Designing an antibody against sporulation protein YqfC

How can one binder cover oily side chains, which favor burial, while satisfying nearby acids, which are costly to take out of water? That is the problem posed by this site on YqfC, a sporulation protein from Clostridia.

Target sequence: MLKDWIQETQVLPEEIIQDIPVLYVLGQKEIKIMNYKKILHYSPEEMVLLLNANRLIVSGEALNIDYFNEDEICIRGHVISITYQSG

The binder is an antibody Fv with a heavy chain (HC) and a light chain (LC).

Starting design: VH: QVQLVQSGAEVKKPGSSVKVSCKASGGSFSDYAYSWVRQAPGQGLEYLGWILPIFDVTKYNEKFKGRVTITADKSTSTAYMELSSLRSEDTAVYYCARGDGGYSASPKNLYYWGQGTMVTVSS VL: DVVMTQSPLSLPVTLGQPASISCRSSQSVQSISGKNYLYWFQQRPGQSPRRLIYKASNLDSGVPDRFSGSGSGTDFTLKISRVEAEDVGVYYCMQGGHSTITFGQGTKLEIK

Here is the predicted structure of the unmutated complex.
């Protein structure tokens, strides 16, 4: 609903969205990260992504990379925590 | 300069397996996903799957799940695709591909292509 | 799977004239951020595919500016403003907006 509305209407300026990391979280089963820089670490229990100025740590169980492209990554599994960490 | 050099043509009998190699040079190997795509004679392109060697993560096209195995050897900078239980309809040119430089690790960023490996399955 | 449908499948064109190739996806290939994960490839006779356009409208380095891409969501177009002899080959669209990658059937461009 909100996800579809944002995509349909583009309420946020596109330049801001494209440059800033954006997270979409569906309960505890799916997280999609937009505008990440690099995958630094992956295991079924932990994924670490490089963002603009910091790192994003996704912790959980049975985490898997559903897909990724140059701008977004979709992680599925059982997500337990999402943490930003300085460099 | 990134180059993907594949192993030579192969002729196989139905029911056997083939393993095609894709050696990468001209940059870091492990940080990029390597994708495999095939093309039957006179036909279009068909995606098989990918591997991201740094984490040994693979993804396969459901159509080929159970018959395709994609691996990588970081020490030789080589990706491999093995297709088992070969049938005559598996006759095709098999390509490996990788994304363009910089920060792109994506298996969907098919910028660099190998020269292709012809696999012929005949009785 | 996301089905990619190209039209036409065969495209005879007079040298110097424009050409247009349509690609339609069975599901949107546009992300929440508005980016369209639609790619165009050229395969000249006897050669490996060559990427021309990434994310619907971005021209790869070294691709002549007579090539352009447009569209969003489910409907995309590759255009060649003036066809040259070197443009002969098969053109494929590809979507990368879903967990699997799928290609269109290909459009064979020929000089008539």
């Amino acid at each position: 609903m909100l996800k579809d509305w944002i995509q349909e209407t583009q309420v946020l300026p596109e330049e801001i969205i494209q440059d800033i990391p954006v997270l979409y979280v569906l309960g505890q089963k799916e997280i999609k990260i937009m505008n990440y820089k690099k995958i630094l670490h992956y295991s079924p229990e932990e994924m670490v992504l490089l963002l603009n100025a910091n790192r994003l740590i996704v912790s959980g169980e049975a985490l898997n990379i559903d897909y990724f492209n140059e701008d977004e990554i979709c992680i599925r599994g059982h997500v337990i925590s999402i943490t930003y960490q300085s460099g | 300069q990134v180059q993907l050099v594949q192993s030579g043509a192969e002729v196989k009998k139905p029911g056997s397996s083939v393993k095609v190699s894709c050696k990468a040079s001209g940059g870091s190997f492990s940080d990029y996903a390597y994708s495999w795509v095939r093309q039957a004679p006179g036909q279009g392109l068909e995606y098989l799957g990918w591997i991201l060697p740094i984490f040994d993560v693979t993804k396969y096209n459901e159509k080929f799940k159970g018959r395709v195995t994609i691996t990588a050897d970081k020490s030789t900078s080589t990706a491999y695709m093995e297709l088992s239980s070969l049938r005559s309809e598996d006759t095709a040119v098999y390509y490996c591909a990788r994304g363009d430089g910089g920060y792109s690790a994506s298996p969907k960023n098919l910028y660099y292509w190998g020269q292709g490996t012809m696999v012929t399955v005949s009785s | 799977d996301v089905v990619m449908t190209q039209s036409p499948l065969s495209l005879p064109v007079t040298l110097g004239q424009p050409a247009s190739i349509s690609c339609r996806s069975s599901q949107s290939v546009q992300s929440i951020s508005g980016k369209n994960y639609l790619y165009w490839f050229q395969q000249r006779p006897g050669q490996s595919p060559r990427r021309l356009i990434y994310k619907a409208s971005n021209l790869d380095s070294g691709v002549p500016d007579r090539f352009s891409g447009s569209g969003s969501g489910t409907d995309f177009t590759l255009k060649i403003s003036r066809v040259e002899a070197e443009d002969v080959g098969v053109y494929y669209c590809m979507q990368g907006g879903h967990s699997t990658i799928t290609f269109g059937q290909g459009t064979k461009l020929e000089i008539k």

Residues are numbered sequentially along each chain, not by an antibody scheme. Every structure and outcome here is a computed prediction, with no laboratory measurement behind it. Each design is made from, and compared with, the best so far, called the reference.

1. Problem: Would you expect HC A33S to help this binder engage the target? Solution: No, predicted engagement seems unaffected. This CDR-H1 alanine only grazes target F68, and serine does the same, so the added hydroxyl appears to find no use. The starting design remains the reference.

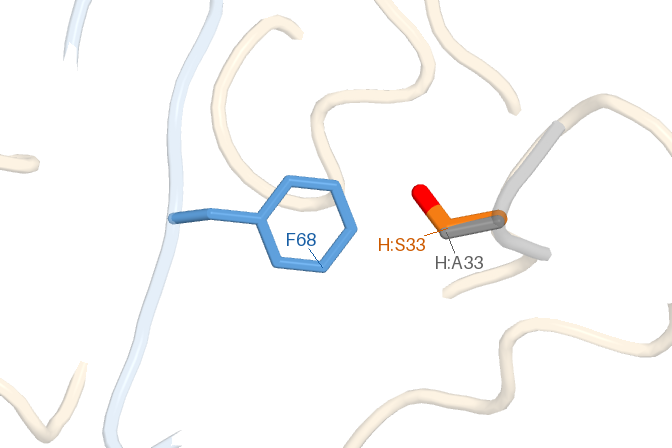
HC A33S beside target F68, with the old side chain gray, the new one orange and target residues blue. The close-ups each come from a single predicted structure, whose polar contacts are dashed; a bond that most other predictions lack is treated as absent in the text.

2. Problem: Is HC A105Y something I'd regret ordering, binding-wise? Solution: Not really; predicted binding is about the same. The CDR-H3 alanine rests against target F68, whereas the much larger tyrosine hardly meets it. Elsewhere, LC S99 gains a hydrogen bond to the backbone of target D66, perhaps compensating. The swap is not kept.

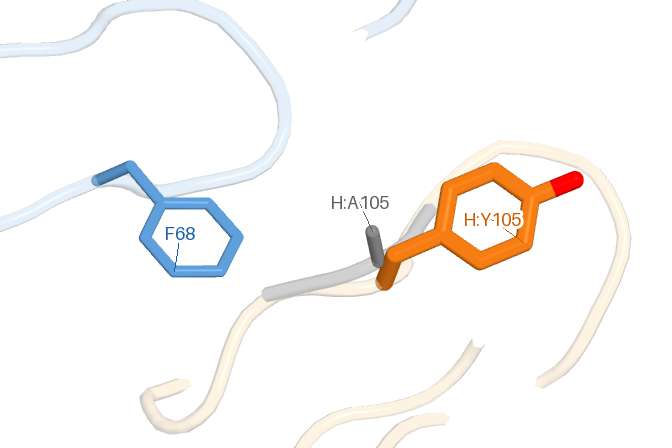
HC A105Y beside target F68.

3. Problem: The claim is that HC P107W with LC S33L would impair recognition of the target. True? Solution: Not true; recognition is predicted to improve. In CDR-L1, serine only skims the target, while leucine packs against target V22 and M34, a plausible hydrophobic match. In CDR-H3, tryptophan keeps proline's contact with target F68 and adds a backbone-to-backbone hydrogen bond with target E70. This design cannot divide the credit, and both swaps enter the reference.

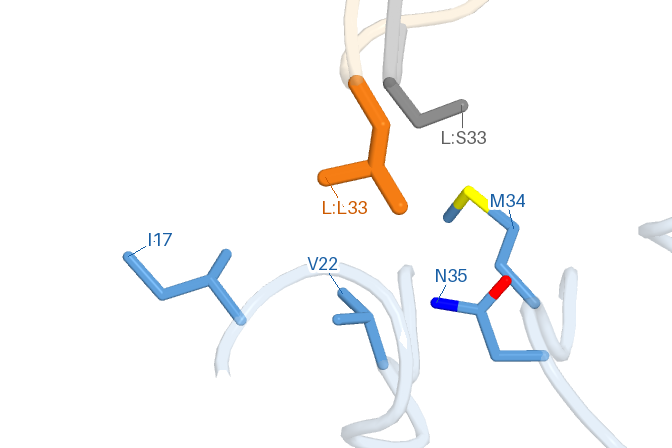
LC S33L with target I17, V22, M34 and N35.

4. Problem: Could you tell me whether the LC S31N variant is expected to keep, gain or lose binding? Solution: It is likely to gain binding. The CDR-L1 serine scarcely reaches target E72. Asparagine hydrogen-bonds to that acid and lies against target M34, probably because its amide places a donor farther from the backbone. Neighboring LC I32 also trades target Y24 for target L2. The swap is carried forward.

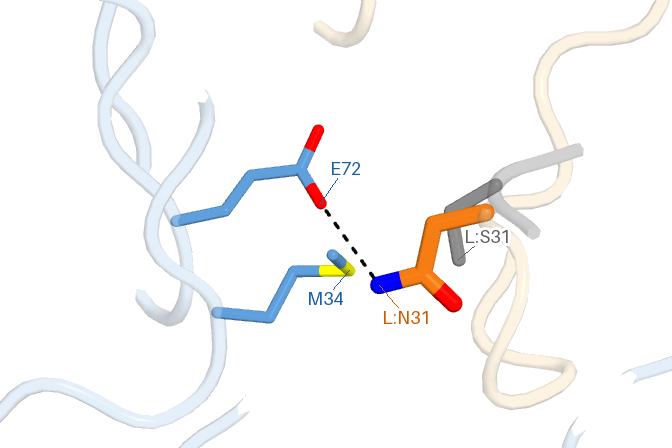
LC S31N with target M34 and E72.

5. Problem: Is HC A105F with LC N31H deleterious to binding? Solution: Yes, strongly so in the prediction. In the current reference, HC A105 nestles against target Y36, K38 and I39, but phenylalanine manages only a glancing contact with Y36. Histidine preserves asparagine's contacts with target M34 and E72, although LC G97 loses a backbone hydrogen bond to target Y67. The phenyl ring may be too bulky for this pose, but neither swap is tested alone. Both are dropped.

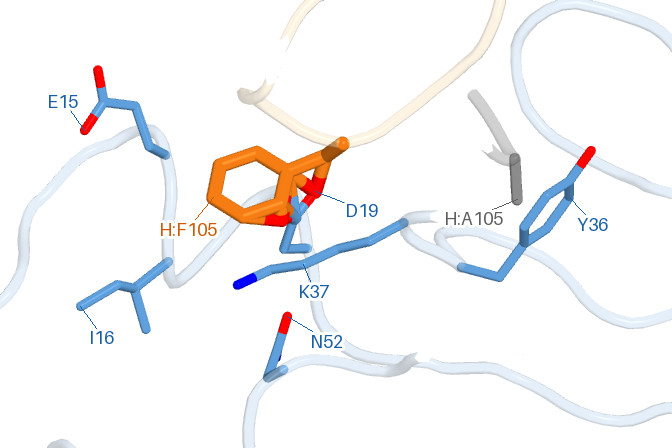
HC A105F, with the old binder laid onto the new pose, near target E15, I16, D19, Y36, K37 and N52.

6. Problem: Would you expect HC F55L with LC Y39R to help engagement? Solution: No, the pair is predicted to hinder it severely. In CDR-H2, phenylalanine spans target I39, L40, H41 and Y42, and leucine lets go of L40. At LC 39, tyrosine both packs against and hydrogen-bonds to target E70, while arginine offers a salt bridge instead. Charge pairing apparently cannot make up for the fit of the two rings, though their shares are unknown. The reference stands.

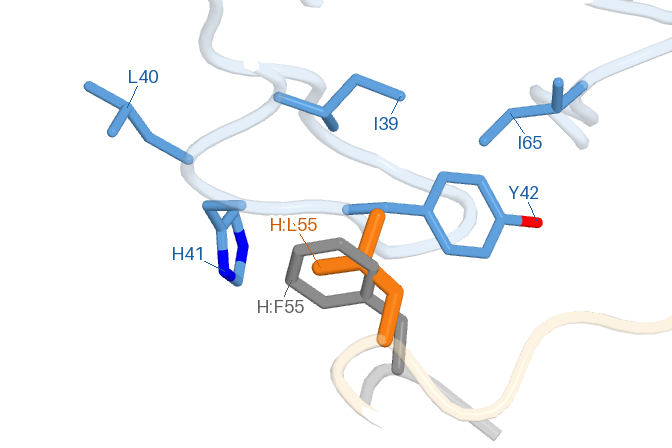
HC F55L with target I39, L40, H41, Y42 and I65.

7. Problem: Would I regret ordering HC W107P? Solution: Probably; predicted binding gets worse. Both residues pack against target F68, so the visible differences lie elsewhere. HC W50 loses target I65, and HC A105 loses target Y36 and K38, despite new contacts from HC S106 and K108. Proline may reshape CDR-H3 unfavorably in this sequence context. The reference keeps tryptophan.

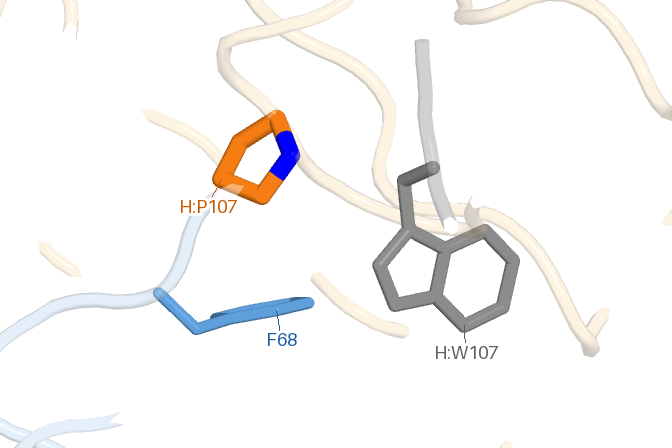
HC W107P beside target F68, with the old binder laid onto the new pose.

8. Problem: LC Y39H would impair recognition of the target. True? Solution: True, modelled recognition is impaired. Tyrosine lies against target E70 and hydrogen-bonds to it, whereas histidine makes no lasting target contact, presumably because it is too short. A new salt bridge from LC K55 to target E70 does not rescue the design, and tyrosine stays.

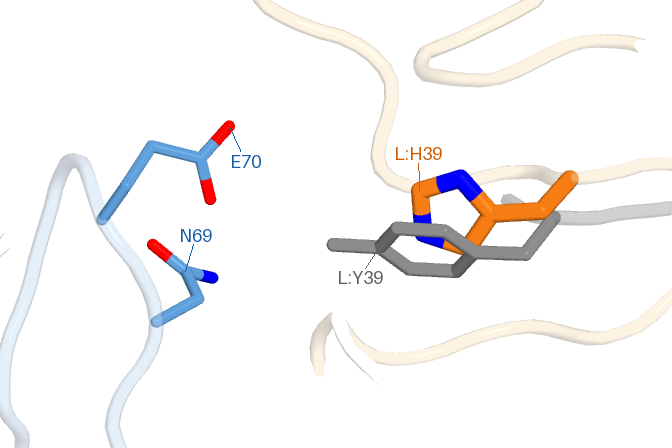
LC Y39H with target N69 and E70.

9. Problem: May I ask whether HC W50V is expected to keep, gain or lose binding? Solution: It is likely to lose binding. The CDR-H2 tryptophan covers both target I65 and F68, while valine reaches only F68. HC K59 also exchanges its salt bridge with target D66 for a hydrogen bond to the backbone of target I65. A broad ring seems better suited to this hydrophobic patch, and the swap is set aside.

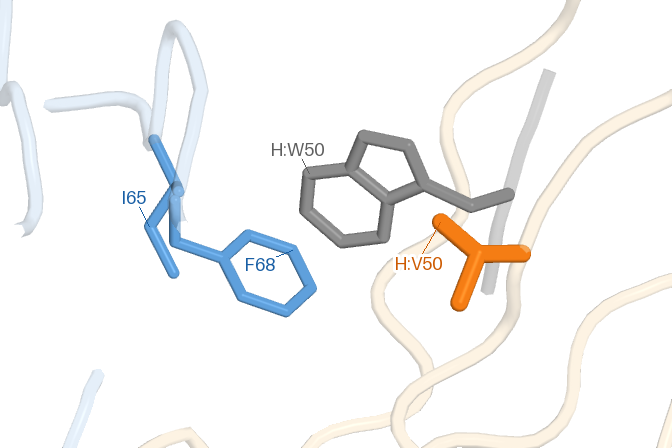
HC W50V with target I65 and F68.

10. Problem: Is HC W107P with HC K108S deleterious to binding? Solution: No; it is predicted to be advantageous. Proline retains tryptophan's contact with target F68. Lysine only brushes target E70, and serine sits just as lightly near target F68, N69 and E70, so the contacts do not explain the gain. Since proline alone does worse in design 7, K108S makes the difference here, perhaps by letting the proline-containing loop settle more easily. This becomes the reference.

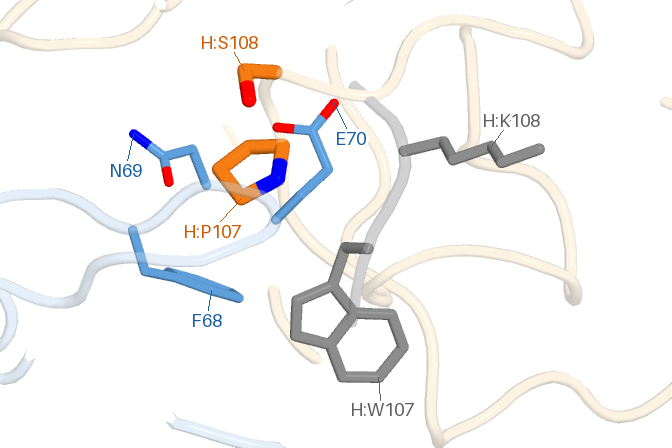
HC W107P and K108S with target F68, N69 and E70, with the old binder laid onto the new pose.

11. Problem: Would you expect HC S108G with LC T100P to help engagement? Solution: No, predicted engagement falls sharply. Glycine gives up serine's faint contacts, and neither residue at LC 100 in CDR-L3 holds onto the target. Next door, LC S99 loses its hydrogen bond to target D66. These small differences hardly explain so large a drop. Glycine loosens a backbone and proline constrains it, so either could disturb its loop. Neither is kept.

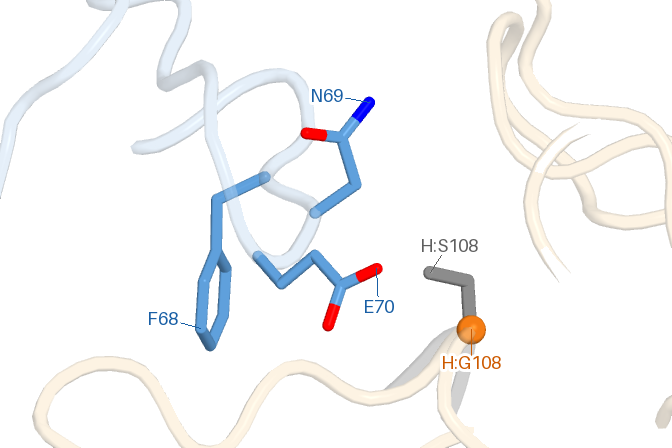
HC S108G with target F68, N69 and E70.

12. Problem: Is HC S106Q a swap I'd regret ordering? Solution: Probably; computed binding weakens. The CDR-H3 serine packs against target F68 and N69, and glutamine keeps both while adding target E70. Across the interface, however, LC I32 loses target L2. The longer side chain may nudge the whole pose, at a cost that outweighs its local gain. Serine stays.

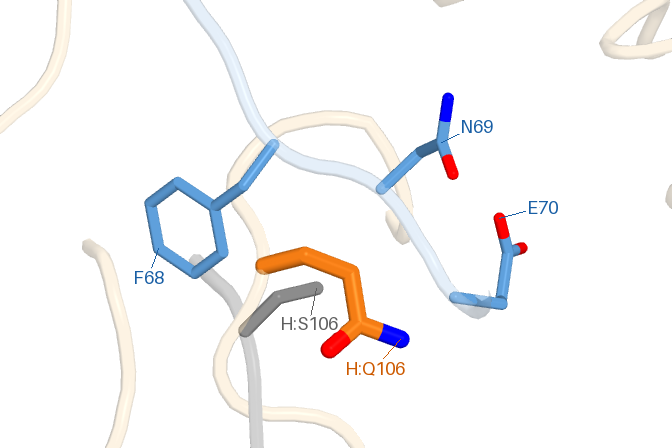
HC S106Q with target F68, N69 and E70.

13. Problem: LC L33W with LC H98I would impair recognition. True? Solution: True, and the predicted loss is large. Leucine sits on target V22 and M34. Tryptophan keeps V22 but leaves M34, spreading to target K3, I17, Q18 and N35 and hydrogen-bonding to the last. Meanwhile, hydrogen bonds from LC N31 to target E72 and from LC K35 to target N35 disappear. Either residue at LC 98 merely grazes target Y67. Crowding in CDR-L1 is plausible, but the second swap may contribute. Both are discarded.

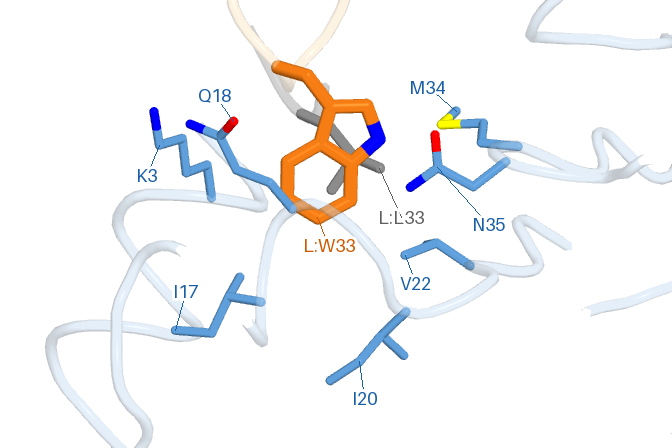
LC L33W with target K3, I17, Q18, I20, V22, M34 and N35.

14. Problem: Is HC A105L with LC Y37R expected to keep, gain or lose binding? Solution: It is likely to lose binding. The CDR-L1 tyrosine rests on target N69 and D71 and hydrogen-bonds to D71. Arginine keeps N69 but abandons D71 for a salt bridge with target E72. HC 105 only skims target F68 before and after. Disruption of CDR-L1 seems the likelier cause, since LC I32 and K35 also lose contacts. The reference is unchanged.

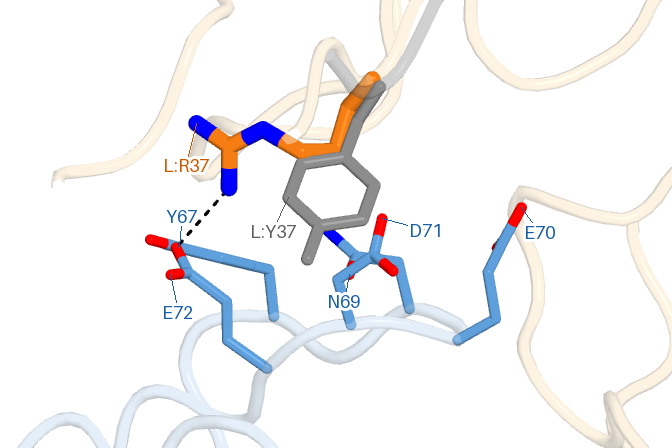
LC Y37R with target Y67, N69, E70, D71 and E72.

15. Problem: Is HC T58E with LC K35T deleterious to binding? Solution: No, it is predicted to be about neutral. HC 58 in CDR-H2 has no stable target partner either way. At LC 35, threonine gives up lysine's hydrogen bonds to target N35 and the Q18 backbone, and scarcely meets target D71. New packing elsewhere, including LC N31 on target M34 and LC Y37 on target E72, may offset this. The swaps are not carried forward.

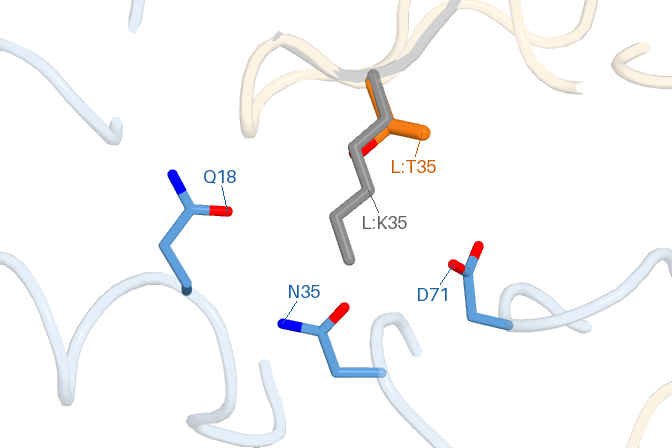
LC K35T with target Q18, N35 and D71.

16. Problem: Would you expect HC F55S with LC I32W to help engagement? Solution: No, it is expected to suffer greatly. Of the target stretch from I39 to Y42 that phenylalanine covers, serine retains only Y42. In CDR-L1, tryptophan keeps target M34 and reaches target Y24 and K32, but forfeits isoleucine's packing and backbone hydrogen bond with target L2. Both swaps disturb hydrophobic contacts, so either could be responsible. Neither is adopted.

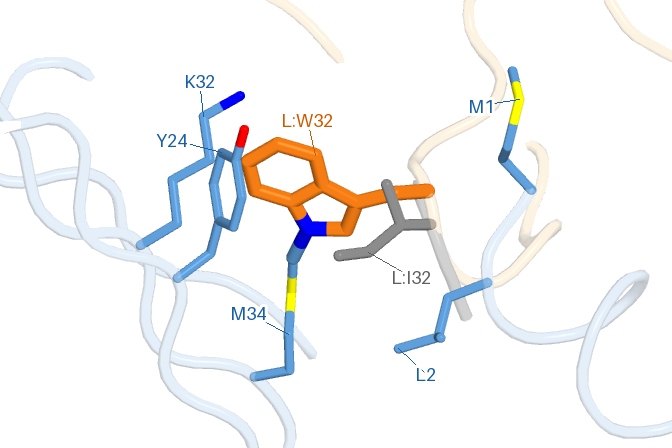
LC I32W with target M1, L2, Y24, K32 and M34.

The best overall is design 10, which differs from the start by HC K108S, LC S31N and LC S33L. It is predicted to bind far better than the start, and its interface is modelled with confidence.

Final design: VH: QVQLVQSGAEVKKPGSSVKVSCKASGGSFSDYAYSWVRQAPGQGLEYLGWILPIFDVTKYNEKFKGRVTITADKSTSTAYMELSSLRSEDTAVYYCARGDGGYSASPSNLYYWGQGTMVTVSS VL: DVVMTQSPLSLPVTLGQPASISCRSSQSVQNILGKNYLYWFQQRPGQSPRRLIYKASNLDSGVPDRFSGSGSGTDFTLKISRVEAEDVGVYYCMQGGHSTITFGQGTKLEIK

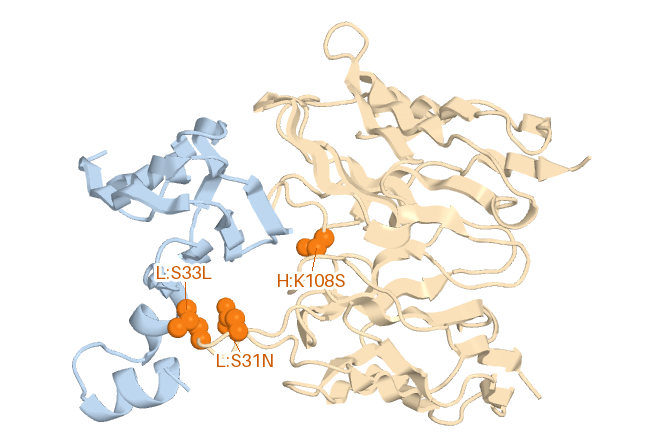
The whole final complex, with the target pale blue, the binder pale orange and side chains that differ from the start as orange spheres.

What does this target want from a binder? The predictions favor broad aromatic side chains over its hydrophobic strands: HC W50 on target I65 and F68, and probably HC F55 along target I39 to Y42. In CDR-H3, they favor the compact combination of HC S106, P107 and S108 beside target F68 and N69. The aliphatic LC I32 and L33 cover target L2, V22 and M34.

For the acidic stretch, the predictions favor neutral hydrogen-bond donors of suitable reach: LC Y39 for target E70, LC Y37 for target D71 and LC N31 for target E72. Salt bridges from HC K59 to target D66 and from LC K55 to target D71 accompany them.

Single swaps argue against shrinking HC W50 or LC Y39, lengthening HC S106, or pairing HC P107 with K108. Paired swaps warn, less specifically, against shrinking HC F55, replacing LC Y37 or Y39 with arginine, putting tryptophan at LC 32 or 33, and combining HC G108 with LC P100 or HC F105 with LC H31.